An antibody against this bacterial 4Fe-4S ferredoxin-type domain-containing protein has to cover a chemically mixed surface. Short helices present greasy leucine and valine side chains beside an aspartate and a glutamine, while the neighbouring loops offer lysines, prolines and exposed backbone. The problem is to cover the greasy parts without stranding polar groups.

Target sequence: MKKLTIDETYCKGCGLCVDACPKGLLALCEEINRLGFTPATISPENLEACVSCALCAQVCPDVAIRVAREVKEK

Starting antibody Fv: VH: EVQLVQSGPEVKKPGASIKVSCRASGYTSTNYLITWVRQAPGQGLEWMGWIFMRTGKANSAQKFQGRVTMTTDTSTSTAYMEVRSLRSDDTAVYYCARLGNSIRSYYRYDYWGQGTLVTVSS VL: DIVMTQSPLSLPVTLGQPASISCRSSRGLVNFAGISLLNWFQQRPGQSPRRLIHNASRRDSGVPDRFSGSGSRTDFTLKISRVEAEDVGVYYCMQRRVTPKTFGQGTKVEIK

The two are predicted to dock like this:
Amino acid sequence: MKKLTIDETYCKGCGLCVDACPKGLLALCEEINRLGFTPATISPENLEACVSCALCAQVCPDVAIRVAREVKEK
Amino acid sequence: EVQLVQSGPEVKKPGASIKVSCRASGYTSTNYLITWVRQAPGQGLEWMGWIFMRTGKANSAQKFQGRVTMTTDTSTSTAYMEVRSLRSDDTAVYYCARLGNSIRSYYRYDYWGQGTLVTVSS
Amino acid sequence: DIVMTQSPLSLPVTLGQPASISCRSSRGLVNFAGISLLNWFQQRPGQSPRRLIHNASRRDSGVPDRFSGSGSRTDFTLKISRVEAEDVGVYYCMQRRVTPKTFGQGTKVEIK
């Protein structure tokens, strides 16, 4: 189940992906992580609404976002 | 200091195209979005779309798809917005902007170009 | 598209008096993290727009504290506690929740 994956350890919280998502599905975390950043995140509900357009990944300067179409288990 | 400088005003006939430039200076990277907004005379603001300066990836409002092309030249830190098949209702001031979005430092300021008046008349 | 409706569209005010501008959206602007994705812009005569307020209530850097934003979900307000001559212009709300981003019609503030 991996339409969209964010690696919080790489994301420095620039917010470009939040603005890039046409459905408004991403947000920045409110709390600082162990590295001092507020990484991007997506709720389980919003992950269901994701259409795998990859605009968020394509604007990510930290290369922290991976997008794939959902793949069913065999 | 961060600045966005746009190309000068132009007068066009219906059916022509226009390419507006927006040069960014004072930035240390290309990791930002340039947003295009237009304003018809005496009217409000209309969002057109954005382009990511580093890669040229763009996204625009549905009503402009098919007629509007956005591009970048990273070597000159310049974004371009082209409107084809101009109509009289495309007469407007066209703005480029970098709208800050980071919760931390980036949304302290937005930066706007001075605007480019495009007049479409027969 | 999310429709943004401002009122009033024209707002004559007396210097030193408060001003209040309303903005209503056709859909909720709060994201799953509780942030209202609504900005306010000012456009002085002959100038480019300038953002005043982001995320409904947060002032941008350099914006005087006489400007404040409030509201929730679909109903938002921009207030100027004491209008100064430099505040003349048109004010726009804008949602950035979904594409296309959309502005209200604008509210023209003038000194009467």

All structures and binding outcomes here are computed, not measured. Residues are numbered sequentially along each chain, not by an antibody scheme. Each candidate is compared with the parent, the best design so far.

## Candidate 1: heavy-chain N101M

Problem: Heavy-chain Asn101, in CDR-H3, only grazes the target's Cys14, Gly15 and Leu16. What does N101M do to binding?

Solution: Nothing notable; predicted binding holds steady, and the parent stays. Methionine rests against the target's Gly15, but covering a residue with no side chain may offer little.

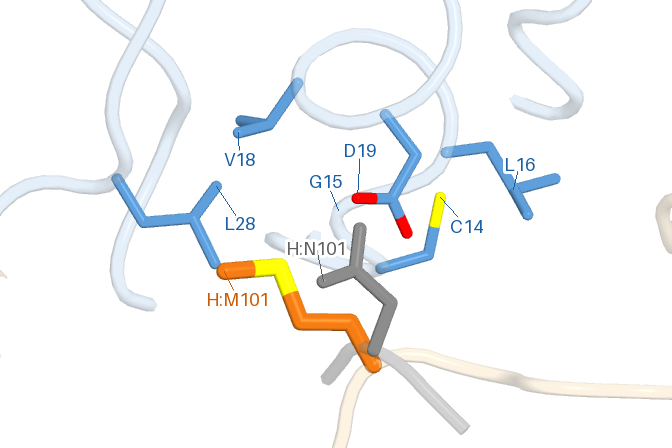
Heavy-chain N101M near target Cys14, Gly15 and Leu16, with the old side chain gray, the new one orange and target residues blue. Only one of the repeated predictions is pictured each time, with dashes for its possible hydrogen bonds; the text counts only contacts that most of the models share.

## Candidate 2: light-chain T99S

Problem: Light-chain Thr99, in CDR-L3, lies against the target's Pro22 and shares a backbone-to-backbone hydrogen bond with it. Is T99S worth making?

Solution: Not for binding; no real change is expected, so threonine stays. Serine keeps both interactions, which suggests that the lost methyl group matters little.

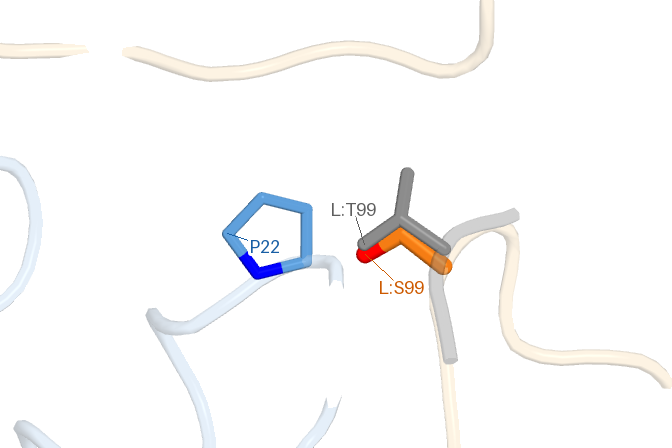
Light-chain T99S beside target Pro22.

## Candidate 3: heavy-chain I103V

Problem: Heavy-chain Ile103, in CDR-H3, leans on the target's Leu28. After I103V, does binding move up or down?

Solution: It stays level in the prediction, and the edit is dropped. Valine still reaches Leu28, so the shorter branched side chain seems to do the same hydrophobic job.

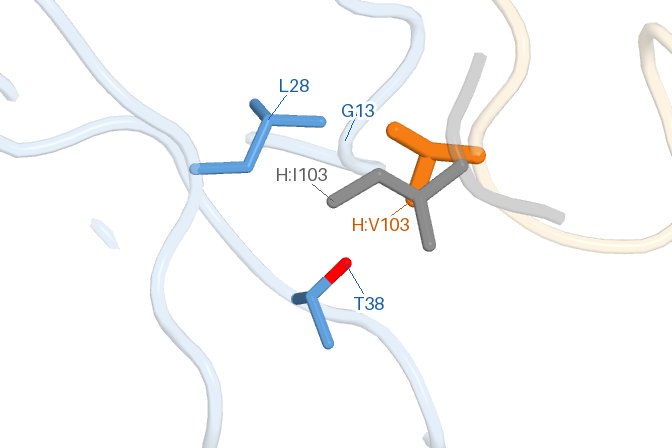
Heavy-chain I103V with target Gly13, Leu28 and Thr38.

## Candidate 4: heavy-chain N101S

Problem: Heavy-chain Asn101 still sits loosely by the target's Cys14, Gly15 and Leu16. What does N101S do to binding?

Solution: Predicted binding is about the same, and asparagine stays. Serine brushes those residues and Asp19 too. With methionine also neutral, this position appears undemanding in this parent.

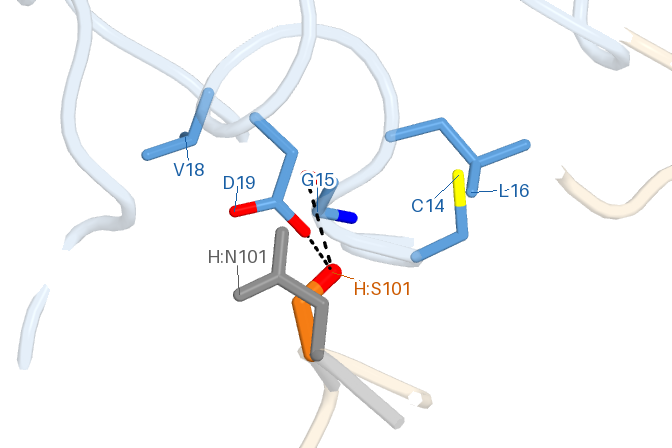
Heavy-chain N101S near target Cys14, Gly15, Leu16 and Asp19.

## Candidate 5: heavy-chain K57V

Problem: Heavy-chain Lys57, in CDR-H2, lies along the target's helical Leu55 and Gln58 and hydrogen-bonds to Gln58. Is K57V worth making?

Solution: Probably, yes. A large gain in binding is predicted, and this candidate becomes the parent. Valine keeps only the packing against Gln58, so extra contact is not the explanation. A compact, uncharged side chain may suit this partly greasy helix better than a flexible lysine, whose charge is costly to shield from water.

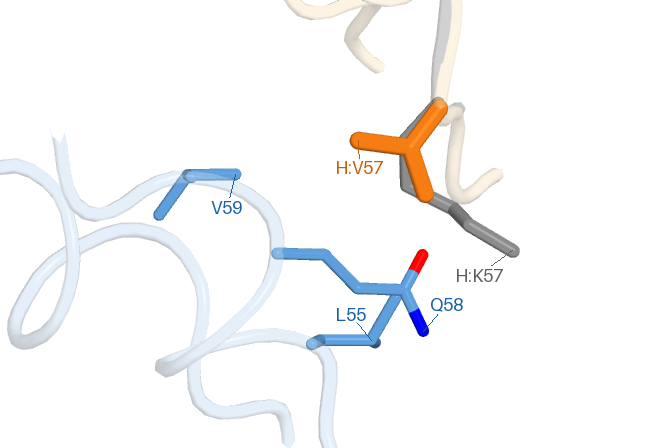
Heavy-chain K57V facing target Leu55, Gln58 and Val59.

## Candidate 6: heavy-chain S102Y

Problem: Heavy-chain Ser102, in CDR-H3, has no consistent contact with the target. After S102Y, which way does binding go?

Solution: It is predicted to stay level, so serine remains. Tyrosine meets the target's Leu28, and its backbone hydrogen-bonds to that of Cys14. Heavy-chain Leu33 also settles against target Val59, and light-chain Lys101 bonds to the backbone of target Asp19. Why these additions bring no gain is unclear.

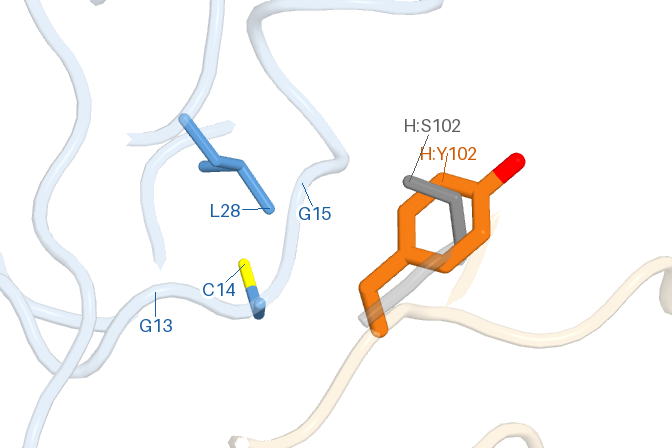
Heavy-chain S102Y near target Gly13, Cys14, Gly15 and Leu28, with the old binder laid onto the new pose.

## Candidate 7: heavy-chain L33Y

Problem: In the parent, heavy-chain Leu33 of CDR-H1 lightly touches the target's Leu16, Asp19 and Val59. What does L33Y do to binding?

Solution: It weakens predicted binding sharply and is discarded. The candidate has no reliable modelled placement on the target, so its contacts cannot be read. A rigid ring may be too bulky here.

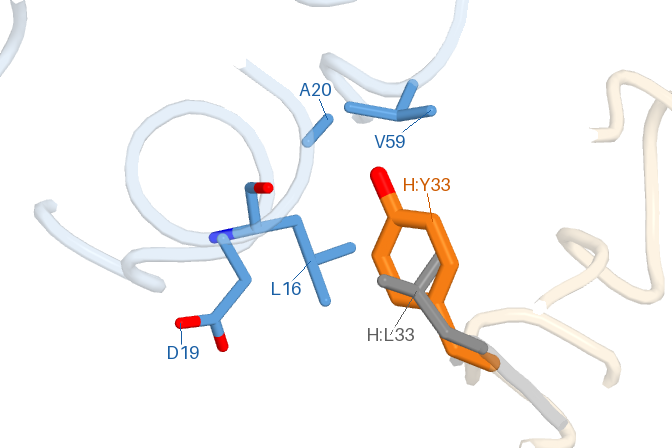
Heavy-chain L33Y laid onto the parent's pose, near target Leu16, Asp19, Ala20 and Val59.

## Candidate 8: heavy-chain L33W

Problem: Heavy-chain Leu33 again has only glancing contact with the target's Leu16, Asp19 and Val59. Is L33W worth making?

Solution: Probably not; binding is predicted to fall steeply, and leucine stays. Tryptophan presses on the target's Ala20 and Val59, but heavy-chain Trp50 gives up Ala20 and Leu55 for Asp19, and heavy-chain Asn31 loses target Pro61. New contacts from heavy-chain Arg54 to the target's Val59 backbone and from heavy-chain Val57 to Leu55 do not compensate. Both aromatic edits suggest crowding at position 33.

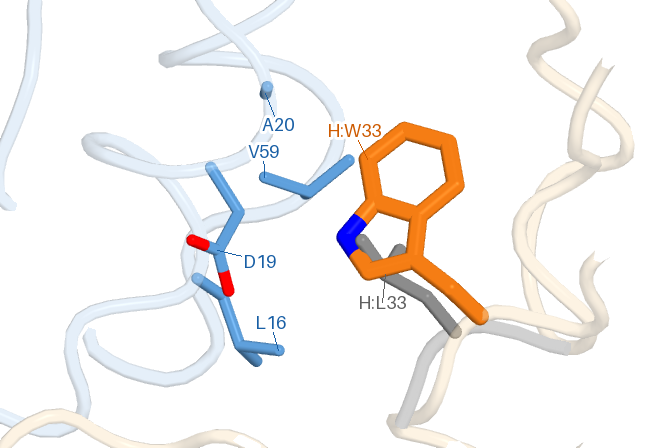
Heavy-chain L33W among target Leu16, Asp19, Ala20 and Val59.

## Candidate 9: heavy-chain A58S

Problem: Heavy-chain Ala58, in CDR-H2, scarcely reaches the target's Leu55. After A58S, does binding move up or down?

Solution: It goes up in the prediction, and this candidate becomes the parent. Serine is just as marginal to Leu55, but contacts appear elsewhere. Heavy-chain Leu33 meets target Val59, heavy-chain Asn101 meets target Asp19, and heavy-chain Ser102 hydrogen-bonds to the backbone of target Gly13. The benefit is probably indirect, perhaps a subtle reseating of the loops.

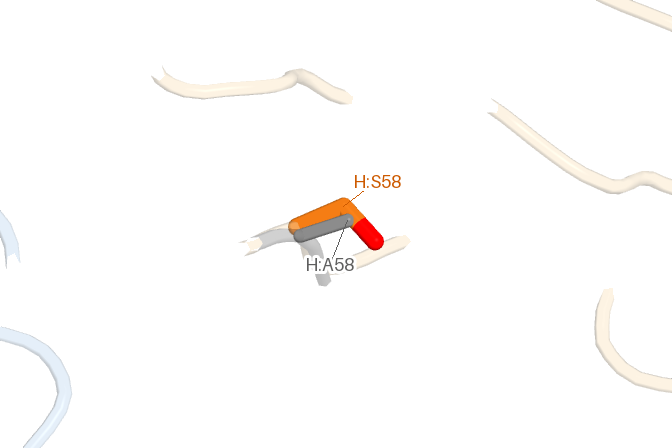
Heavy-chain A58S, with no target residue close enough to be drawn.

## Candidate 10: heavy-chain R104K

Problem: Heavy-chain Arg104, in CDR-H3, rests against the target's Lys12. What does R104K do to binding?

Solution: It weakens predicted binding, so arginine stays. Lysine leaves Lys12 and merely skims target Gly36. Heavy-chain Ser102 loses its bond to target Gly13, and heavy-chain Tyr107 loses target Leu16. Since the charge is unchanged, arginine's broad, flat end probably helps position the loop.

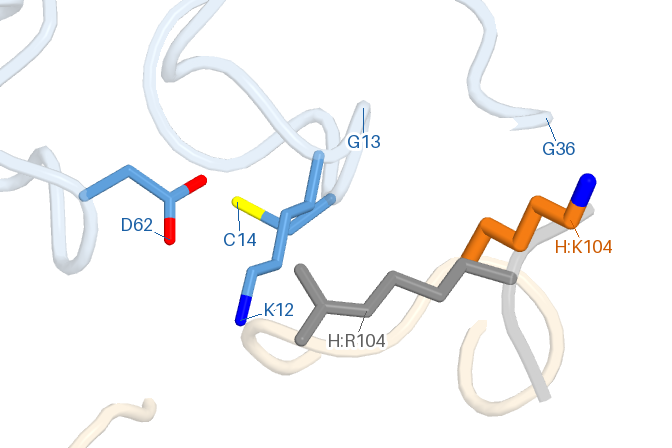
Heavy-chain R104K near target Lys12, Gly13, Cys14 and Gly36.

## Candidate 11: heavy-chain Y107F

Problem: Heavy-chain Tyr107, in CDR-H3, covers the target's Cys14 and Leu16. Is Y107F worth making?

Solution: Probably not; a drop in binding is predicted, and the parent stands. Phenylalanine holds no lasting target contact, although light-chain Lys101 gains a hydrogen bond to the backbone of target Asp19. Tyrosine's hydroxyl may supply reach or orient the ring, though no hydrogen bond from it to the target is evident.

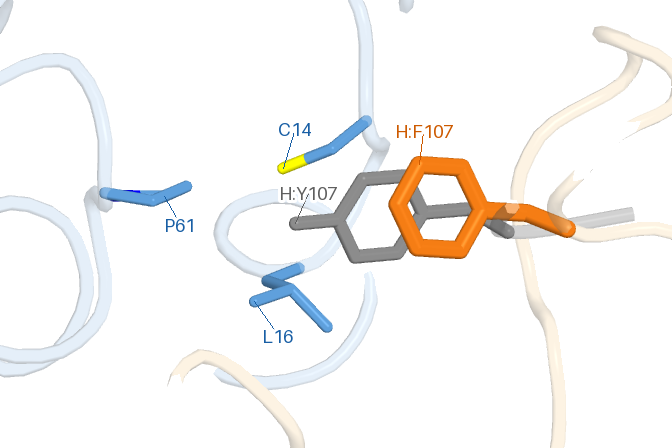
Heavy-chain Y107F with target Cys14, Leu16 and Pro61.

## Candidate 12: heavy-chain T55S

Problem: Heavy-chain Thr55, in CDR-H2, just brushes the target's Gln58. After T55S, which way does binding go?

Solution: It goes down in the prediction, so threonine stays. Serine brushes Gln58 too, but heavy-chain Ser102 loses its hold on target Gly13 and Cys14. Threonine's branching may steady the loop, though the local contacts do not explain the loss.

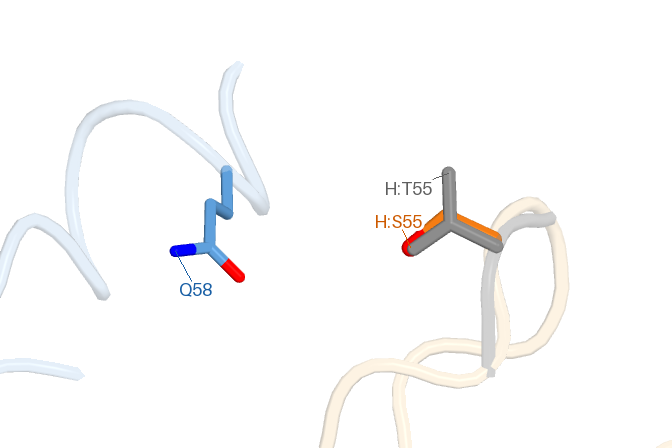
Heavy-chain T55S beside target Gln58.

## Candidate 13: heavy-chain Y107A

Problem: The parent's heavy-chain Tyr107 lies over the target's Cys14 and Leu16. What does Y107A do to binding?

Solution: It weakens predicted binding and is set aside. Alanine makes no stable target contact, while heavy-chain Asn101 leaves target Asp19 and heavy-chain Arg104 leaves target Lys12. Together with the phenylalanine result, this suggests that the whole tyrosine is needed to seat CDR-H3.

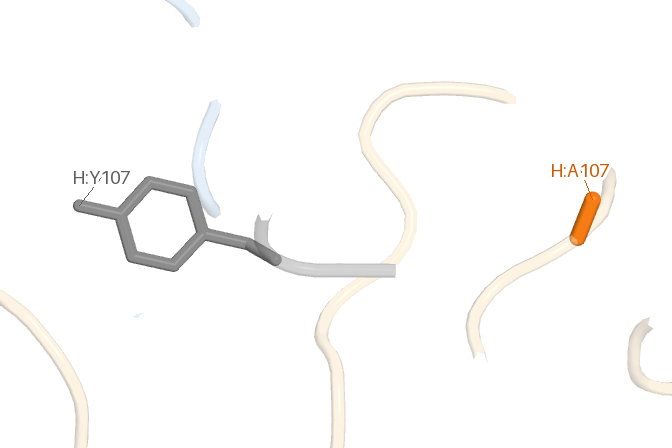
Heavy-chain Y107A, with the old binder laid onto the new pose and no target residue close enough to be drawn.

## Candidate 14: heavy-chain N31D

Problem: Heavy-chain Asn31, in CDR-H1, sits against the target's Pro61. Is N31D worth making?

Solution: Probably, yes. A gain in binding is predicted, and this candidate becomes the parent. Aspartate has nearly the same shape and keeps the Pro61 contact. Its negative charge may help at longer range, but no new contact accounts for the gain.

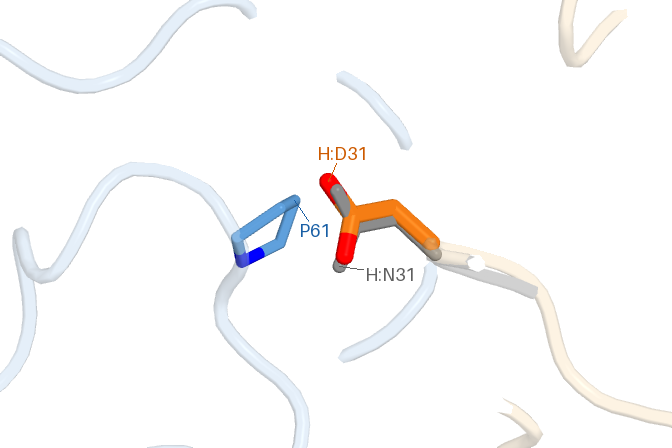
Heavy-chain N31D beside target Pro61.

## Candidate 15: light-chain F32Y

Problem: Light-chain Phe32, in CDR-L1, nestles among the target's loop residues Leu26, Ala27, Thr41, Ile42 and Ser43. After F32Y, does binding move up or down?

Solution: It stays level in the prediction, so phenylalanine remains. Tyrosine keeps its packing on Ala27, Ile42 and Ser43, loses Leu26, and hydrogen-bonds to Thr41 and to the backbone of Thr41 and Ile42. Light-chain Lys101 also bonds to the backbone of target Asp19. The new bonds may only repay the cost of taking a hydroxyl out of water.

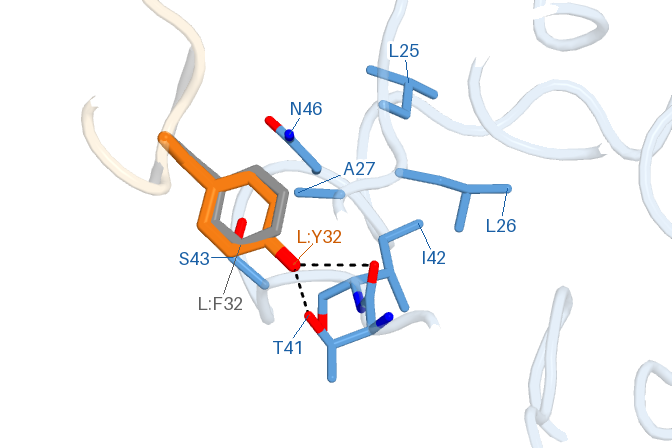
Light-chain F32Y among target Leu26, Ala27, Thr41, Ile42 and Ser43.

## What the target wants

The best design is candidate 14, carrying heavy-chain K57V + A58S + N31D. Its modelled interface is confident, and its predicted binding is far better than the starting antibody's.

Final antibody Fv: VH: EVQLVQSGPEVKKPGASIKVSCRASGYTSTDYLITWVRQAPGQGLEWMGWIFMRTGVSNSAQKFQGRVTMTTDTSTSTAYMEVRSLRSDDTAVYYCARLGNSIRSYYRYDYWGQGTLVTVSS VL: DIVMTQSPLSLPVTLGQPASISCRSSRGLVNFAGISLLNWFQQRPGQSPRRLIHNASRRDSGVPDRFSGSGSRTDFTLKISRVEAEDVGVYYCMQRRVTPKTFGQGTKVEIK

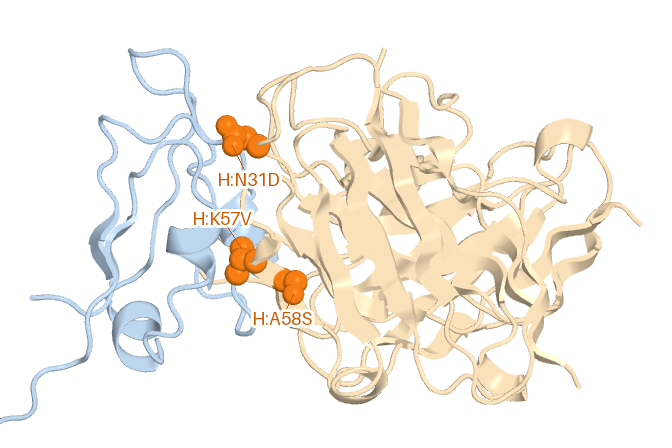
The final complex, with the target pale blue, the binder pale orange and the side chains that differ from the start as orange spheres.

The predictions favor hydrophobic cover for the target's Ala20, Leu55, Gln58 and Val59, shared among heavy-chain Trp50, Phe52, Leu33 and a compact Val57. Nearby, they favor heavy-chain Thr55, Ser58 and, against target Pro61, Asp31.

Along the target's Lys12 to Leu16 stretch, they favor keeping heavy-chain Arg104 and Tyr107, with Ser102 bonding to the backbone. Heavy-chain positions 101 to 103 tolerate the alternatives tried in earlier parents.

On the light chain, either phenylalanine or tyrosine at position 32 suits the target's loops. Light-chain Arg96 forms a salt bridge with target Asp19, while light-chain Arg97, Val98 and Thr99 hold target Pro22 to Gly24; of these, only Thr99 is tested, and serine serves equally.

The predictions argue against large aromatics at heavy-chain 33, lysine at heavy-chain 57 or 104, and trimming heavy-chain Thr55 or Tyr107. They favor edits that preserve the fit of neighbouring residues, since added contacts alone do not reliably improve modelled binding.